# Substitutions in a minibinder against a DUF1871 domain-containing protein

The target is a DUF1871 domain-containing protein from Gammaproteobacteria.

Target sequence: MKTEERRLFKEIASILWNDWDPIGVNDGENDWDDEYDSYVPEIFRLALEGRDASKIARYLSSSIEQNMGLSASLQHDMKIAHKIVEAKVRIFG

Starting binder: SLLEKLEEALKEAEFFEKSPYEKNRRLAKIFLIVVERAIKEGDIKEVEVVVKFYLNKFLMIKKMMQ

Folding the sequences together gives this model.
Amino acid sequence: MKTEERRLFKEIASILWNDWDPIGVNDGENDWDDEYDSYVPEIFRLALEGRDASKIARYLSSSIEQNMGLSASLQHDMKIAHKIVEAKVRIFG
Amino acid sequence: SLLEKLEEALKEAEFFEKSPYEKNRRLAKIFLIVVERAIKEGDIKEVEVVVKFYLNKFLMIKKMMQ
């Protein structure tokens, strides 16, 4: 795996844990920092394919609803998706 | 009723907190985090969404463990 790809994969995982956290488990008491790791591969694929933020945001929202049983905010998930696209642009130049 | 489903889901969560499997114990704790948040915020619709999802998930897991 290329250096840029490894950096992006780690950055996505960090964004999901630190900025997304729809369940609210990143509370300083739980060390379940793997809770969102299963979502990283698809987000990584979408980002590498040059998919826009709206496709990433819809995946985030669908994951909240279908896998976590929560109501999603597409507005918030668009904000997270933009952070991911910005990281891809920053890392890959 | 929503109250009846909430009581049932809380009972299932208590059972799952004692599971030998970490993933099941975590599932129960996650339910408590999200349902308590919805209750504290007074978001009755979210309480219903959360309770229906997690009760079904607890019961499905129990059925698969037979």
């Amino acid at each position: 795996m290329k250096t840029e790809e490894r950096r992006l994969f780690k950055e996505i995982a960090s964004i999901l844990w630190n900025d997304w956290d729809p369940i609210g488990v990143n509370d300083g008491e739980n060390d379940w920092d793997d809770e969102y790791d299963s979502y990283v591969p698809e987000i990584f694929r979408l980002a590498l394919e040059g998919r826009d933020a709206s496709k990433i945001a819809r995946y985030l929202s669908s994951s909240i609803e279908q896998n976590m049983g929560l109501s999603a905010s597409l507005q918030h998930d668009m904000k997270i998706a933009h952070k991911i696209v910005e990281a891809k642009v920053r890392i890959f130049g | 009723s929503l109250l009846e489903k909430l009581e049932e889901a809380l009972k299932e969560a208590e059972f799952f907190e004692k599971s030998p499997y970490e993933k099941n114990r975590r599932l129960a704790k996650i339910f408590l985090i999200v349902v308590e948040r919805a209750i504290k915020e007074g978001d009755i619709k979210e309480v219903e969404v959360v309770v229906k999802f997690y009760l079904n998930k607890f019961l499905m897991i129990k059925k698969m463990m037979q």

All structures and effects on binding described here are computed predictions, not measurements.

1. In this model, R26Q appears to leave the binder far worse at binding the target. Arg26, on the binder's second helix, lies against the target's Trp32 and forms salt bridges with its Asp34 and Glu35. Glutamine is shorter and uncharged, and with it the binder cannot be placed reliably on the target, which suggests that the charge pairing helps anchor the complex. The starting design remains the reference, the best design so far and the basis for the next round.

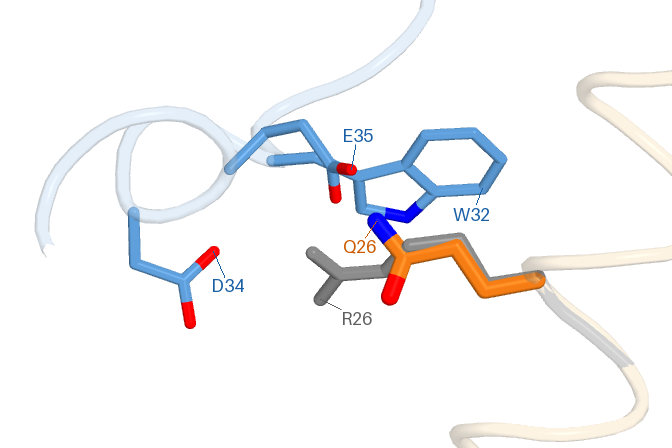
R26Q laid onto the earlier design's pose, with the old side chain in gray, the new one in orange, and target residues Trp32, Asp34 and Glu35 in blue. Each close-up shows one of several predicted models, with close polar atoms joined by dashes; the text counts only contacts that most of the models share.

2. V35L is a predicted regression from the reference. Neither side chain at this second-helix position keeps steady contact with the target. Elsewhere, binder Phe53 gains packing against target Gln66, and binder Lys57 a hydrogen bond to the backbone of target Asn67. However, binder Val34 loses touch with target Ile23, and binder Glu46 loses its bond to the backbone of target Ser71. The larger leucine may shift how the helices sit. Val35 stays.

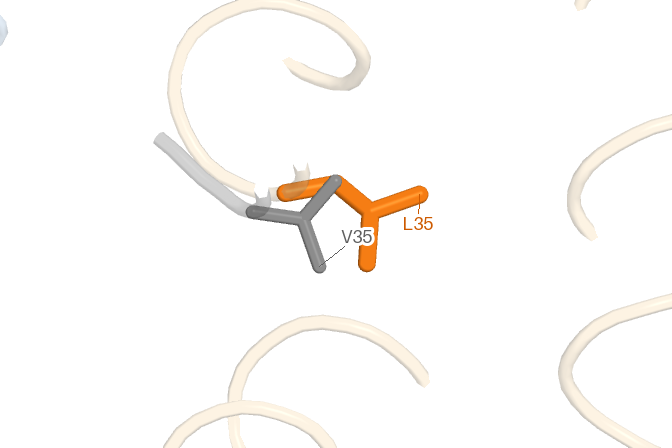
V35L, with no target residue close enough to be drawn.

3. Consider R26K: relative to the reference, predicted affinity is sharply lowered. Lysine still rests on the target's Trp32 and pairs with its Glu35, and binder Ile30 now reaches Trp32 too, but the salt bridge to target Asp34 is gone. Positive charge alone seems insufficient. Arginine's broad guanidinium group can span neighboring carboxylates more readily than lysine's compact amine, and Arg26 is kept.

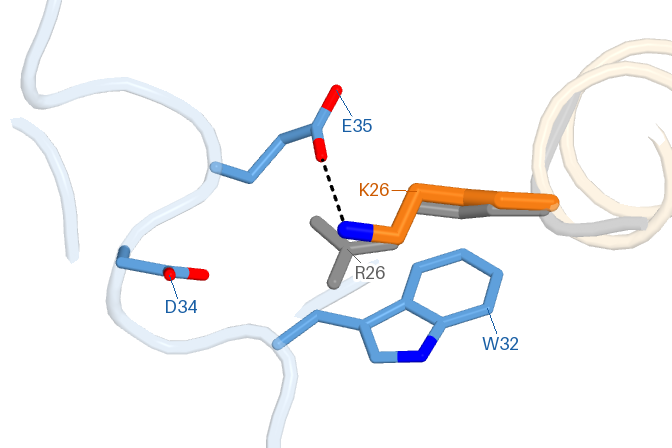
R26K beside target residues Trp32, Asp34 and Glu35.

4. The calculations indicate that V34M disfavors complex formation. From the binder's second helix, methionine meets the same hydrophobic target residues as valine, Ile23 and Leu70. Binder Phe53 gains contact with target Gln66, and binder Lys57 bonds to the backbone of target Asn67. Against that, hydrogen bonding is lost between binder Arg37 and the backbone of target Pro22, and between binder Glu46 and target Ser71. The longer side chain plausibly nudges these polar partners out of alignment. The reference keeps Val34.

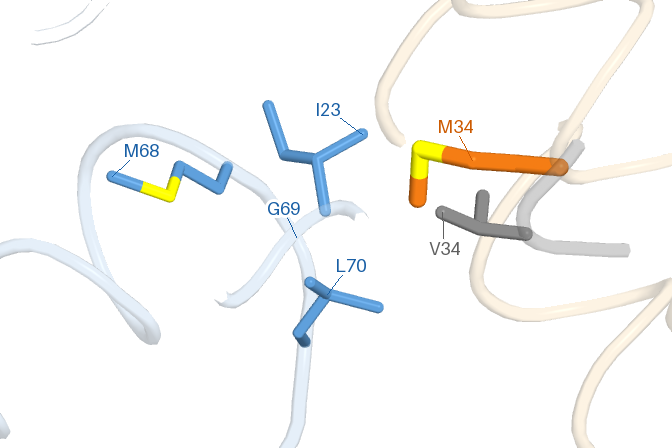
V34M with target residues Ile23, Met68, Gly69 and Leu70.

5. For R26N, the computed call is far worse. The contacts of binder Arg26 with the target's Trp32, Asp34 and Glu35 give way to a complex with no dependable arrangement. Asparagine can donate hydrogen bonds, but it probably lacks both the reach and the charge that this acidic patch calls for. The substitution is dropped.

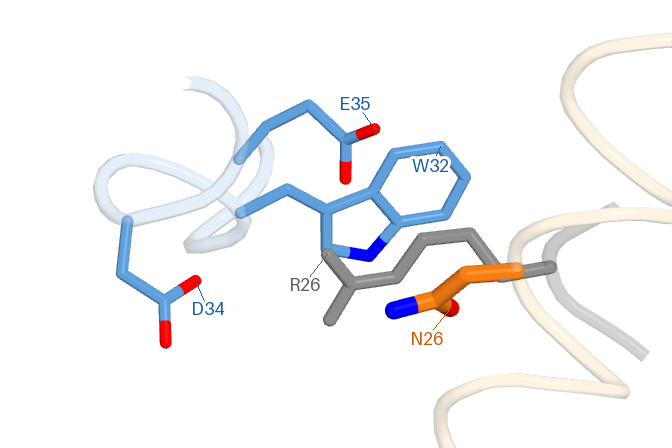
R26N with target residues Trp32, Asp34 and Glu35.

6. As modelled, R26E leaves the binder much worse at binding the target. The variant's placement is too uncertain for contacts to be read. Glutamate puts a negative charge where arginine pairs with the target's Asp34 and Glu35, so repulsion may add to the loss of attraction. Neutral amides also fare badly here, however, so repulsion need not be the main cause. The reference is unchanged.

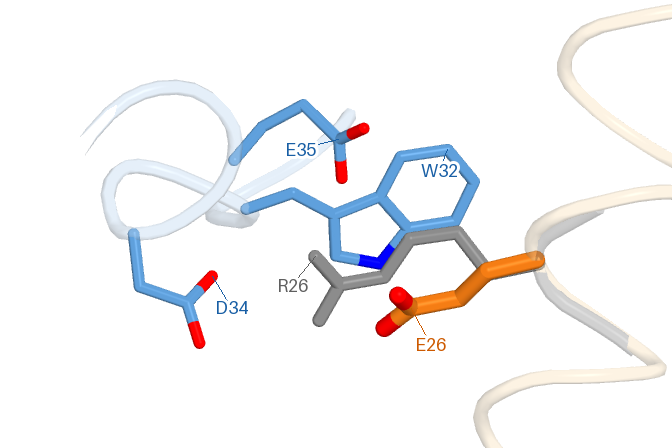
R26E laid onto the earlier design's pose, near target residues Trp32, Asp34 and Glu35.

7. F53Q registers as a large predicted regression from the reference. Phe53, on the binder's third helix, covers the target's Asn67, Met68 and Gly69, where a helix runs into a loop. With glutamine, no trustworthy docking emerges. A flat aromatic ring suits the exposed backbone around a glycine, and a flexible polar side chain likely cannot bury that surface as well. Phe53 is retained.

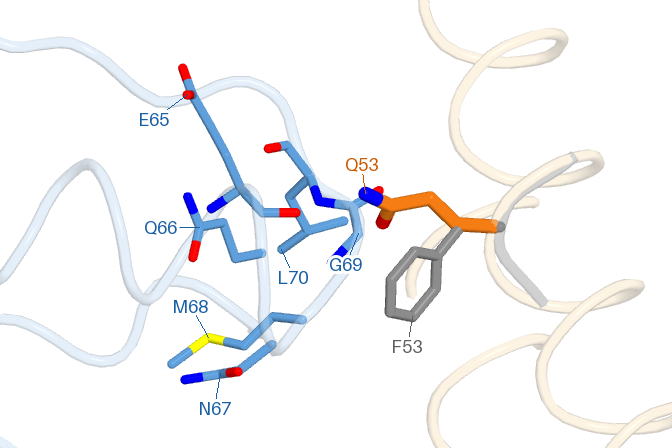
F53Q laid onto the earlier design's pose, with the target stretch from Glu65 to Leu70.

8. Take V49K: against the reference, predicted affinity is greatly raised. Val49, on the binder's third helix, only grazes the target's Gly69 and Ser71. Lysine lies along the target's Gly69 and Leu70 and forms a salt bridge with its Glu65. The hydrocarbon stem appears to supply packing while carrying the charged tip to an acid that valine cannot engage. V49K is carried forward into the new reference.

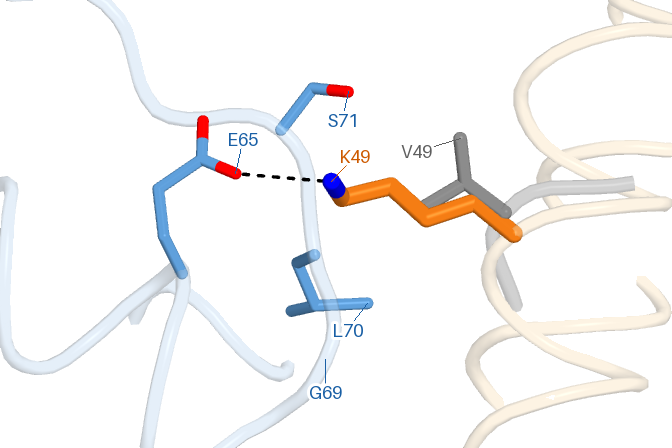
V49K with target residues Glu65, Gly69, Leu70 and Ser71.

9. The calculations find E4K roughly neutral toward complex formation. This position is on the binder's first helix and has no lasting target contact as either glutamate or lysine. Reversing the charge seems to matter little where the side chain has no partner on the target. The substitution is not adopted.

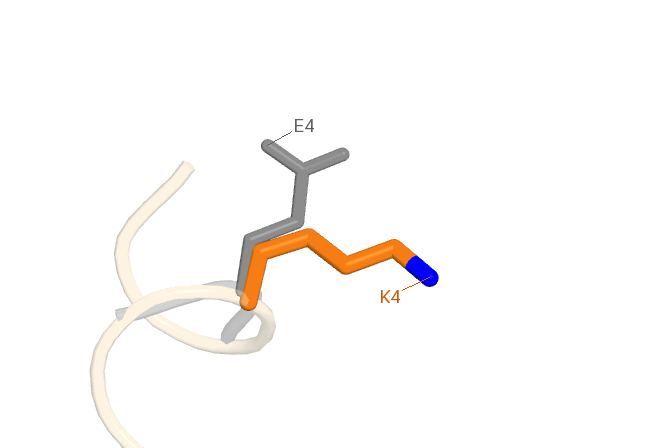
E4K, with no target residue near enough to show.

10. For R26Y, the predicted verdict is far worse. Tyrosine could in principle stack on the target's Trp32, but it has no positive charge to replace arginine's pairing with the target's Asp34 and Glu35. The variant finds no convincing position on the target, suggesting that aromatic bulk cannot stand in for those salt bridges. Arg26 stays.

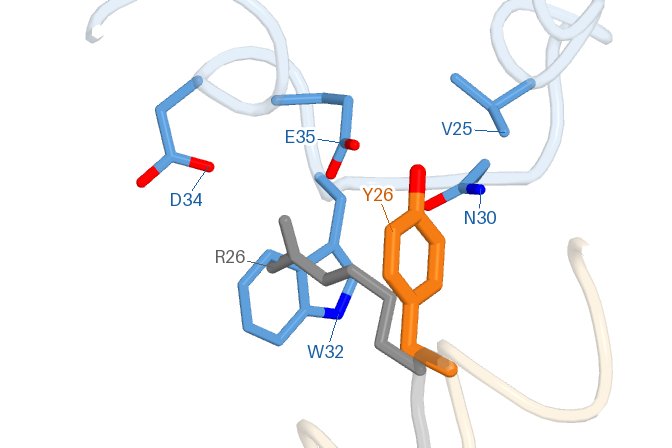
R26Y with target residues Val25, Asn30, Trp32, Asp34 and Glu35.

11. In this model, V50I appears to leave binding about where it was. Val50, on the binder's third helix, brushes the target's Gly69 and Leu70, while isoleucine settles more fully against Leu70. That is a reasonable hydrophobic match, but the added packing may be too small to matter. The reference keeps Val50.

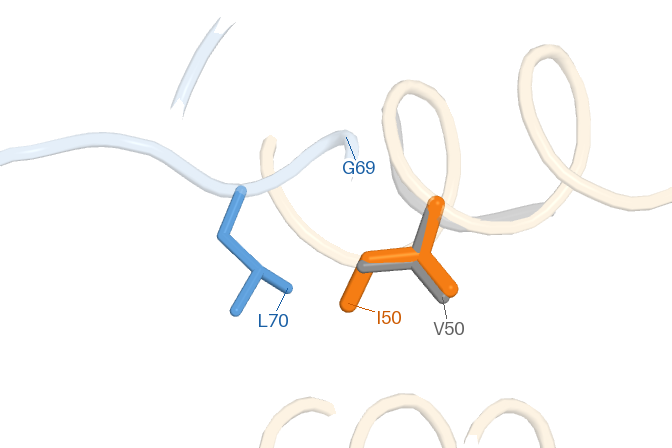
V50I beside target residues Gly69 and Leu70.

12. K49F is computed to be a large step back from the reference. Phenylalanine preserves the packing against the target's Gly69 and Leu70 but loses the salt bridge to its Glu65. Since valine and phenylalanine both fall well short of lysine, the advantage at this position probably comes from charge pairing more than from filling space. Lys49 is kept.

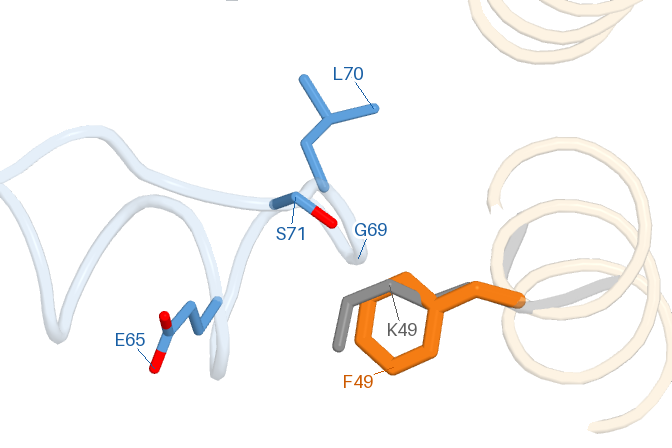
K49F with target residues Glu65, Gly69, Leu70 and Ser71.

13. Consider K23S: expected affinity is neither clearly raised nor clearly lowered. Binder Lys23 lies about a turn from Arg26 on the second helix, yet neither it nor serine engages the target consistently. Its charge and length appear dispensable, though removing them brings no evident benefit. The reference stands.

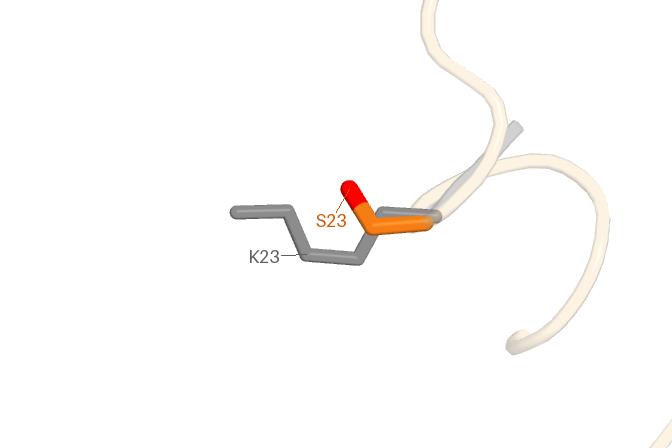
K23S, with no target residue within drawing range.

14. The calculations indicate that R26H strongly disfavors complex formation. Histidine keeps contact with target Trp32, which binder Ile30 now touches as well. However, it offers only a hydrogen bond to target Glu35 and no longer engages target Asp34. Being short and mostly uncharged, it seems unable to satisfy the acidic patch. As with lysine, packing around the tryptophan does not make up the difference, and Arg26 remains.

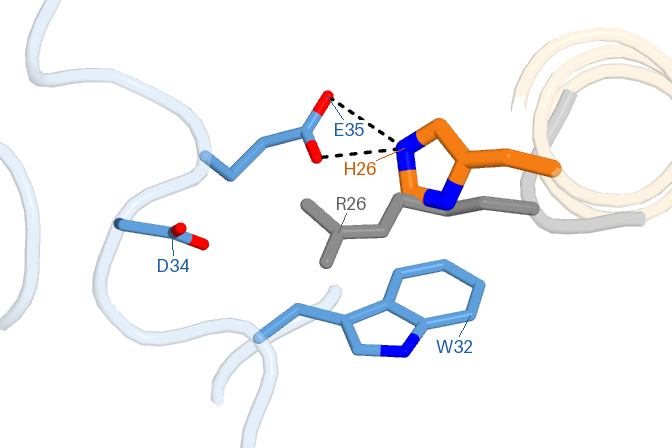
R26H with target residues Trp32, Asp34 and Glu35.

15. For E22Y, the computed call is no real difference. Glu22, on the binder's second helix, makes only glancing contact with target Trp32. Tyrosine forms a hydrogen bond to that tryptophan, and binder Ile30 gains packing against it. The contacts do not explain why these additions bring no gain. E22Y is not carried forward.

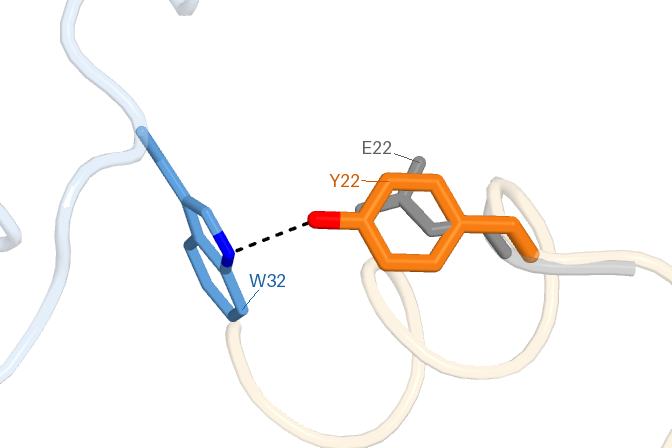
E22Y beside target residue Trp32.

16. In this model, L3E appears to leave the binder better at binding the target. Neither leucine nor glutamate at this first-helix position holds a target contact, so the interface offers no explanation. Glutamate near the start of a helix can interact favorably with the helix dipole, which might steady the binder, but that is conjecture. L3E joins the reference.

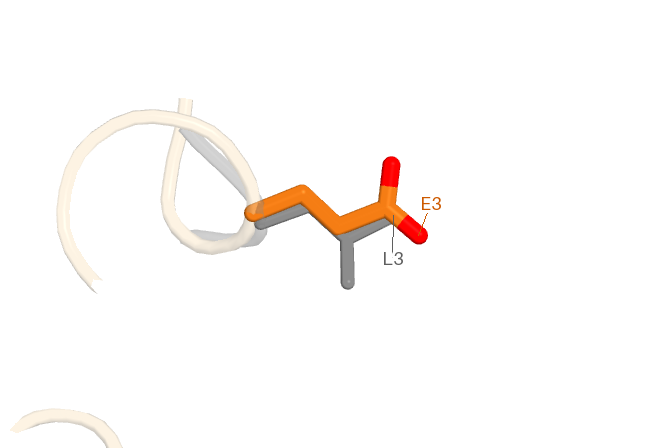
L3E, with no target residue close enough to appear.

The best design overall carries L3E and V49K. It is predicted to bind far better than the starting design, and its interface is modelled with confidence.

Final binder: SLEEKLEEALKEAEFFEKSPYEKNRRLAKIFLIVVERAIKEGDIKEVEKVVKFYLNKFLMIKKMMQ

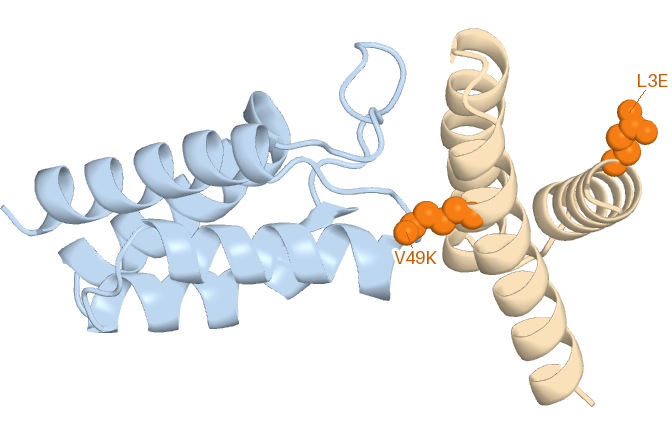
The whole final complex, with the target in pale blue, the binder in pale orange, and the side chains changed by L3E and V49K as orange spheres.

Against this target, the predictions favor long, positively charged side chains placed directly opposite its acids. Binder position 26 calls for arginine, which lies on the target's Trp32 while bridging its Asp34 and Glu35. Every replacement tried, even lysine, is predicted to be far worse. Binder position 49 favors lysine, which runs along the target's Gly69 and Leu70 to reach its Glu65.

The predictions also favor well-fitted hydrophobic packing: the ring of binder Phe53 over the target's Asn67 to Gly69, and a compact binder Val34 against the target's Ile23 and Leu70. The binder's Lys29 and Ile30 add packing on target Trp32 and Ile23, respectively. Hydrogen bonds to the target's backbone run from binder Arg37 to Pro22 and Ile23, from binder Glu46 to Ser71, and from binder Tyr54 to Met68. These supporting positions are never substituted, so their individual importance is untested.

The modelled results argue against replacing the binder's Arg26, making position 49 hydrophobic, trading Phe53 for a polar side chain such as glutamine, or enlarging Val34 or Val35. Extra contact from binder positions 22 and 50 brings no clear predicted gain, while glutamate at position 3 is favored despite lying outside the interface.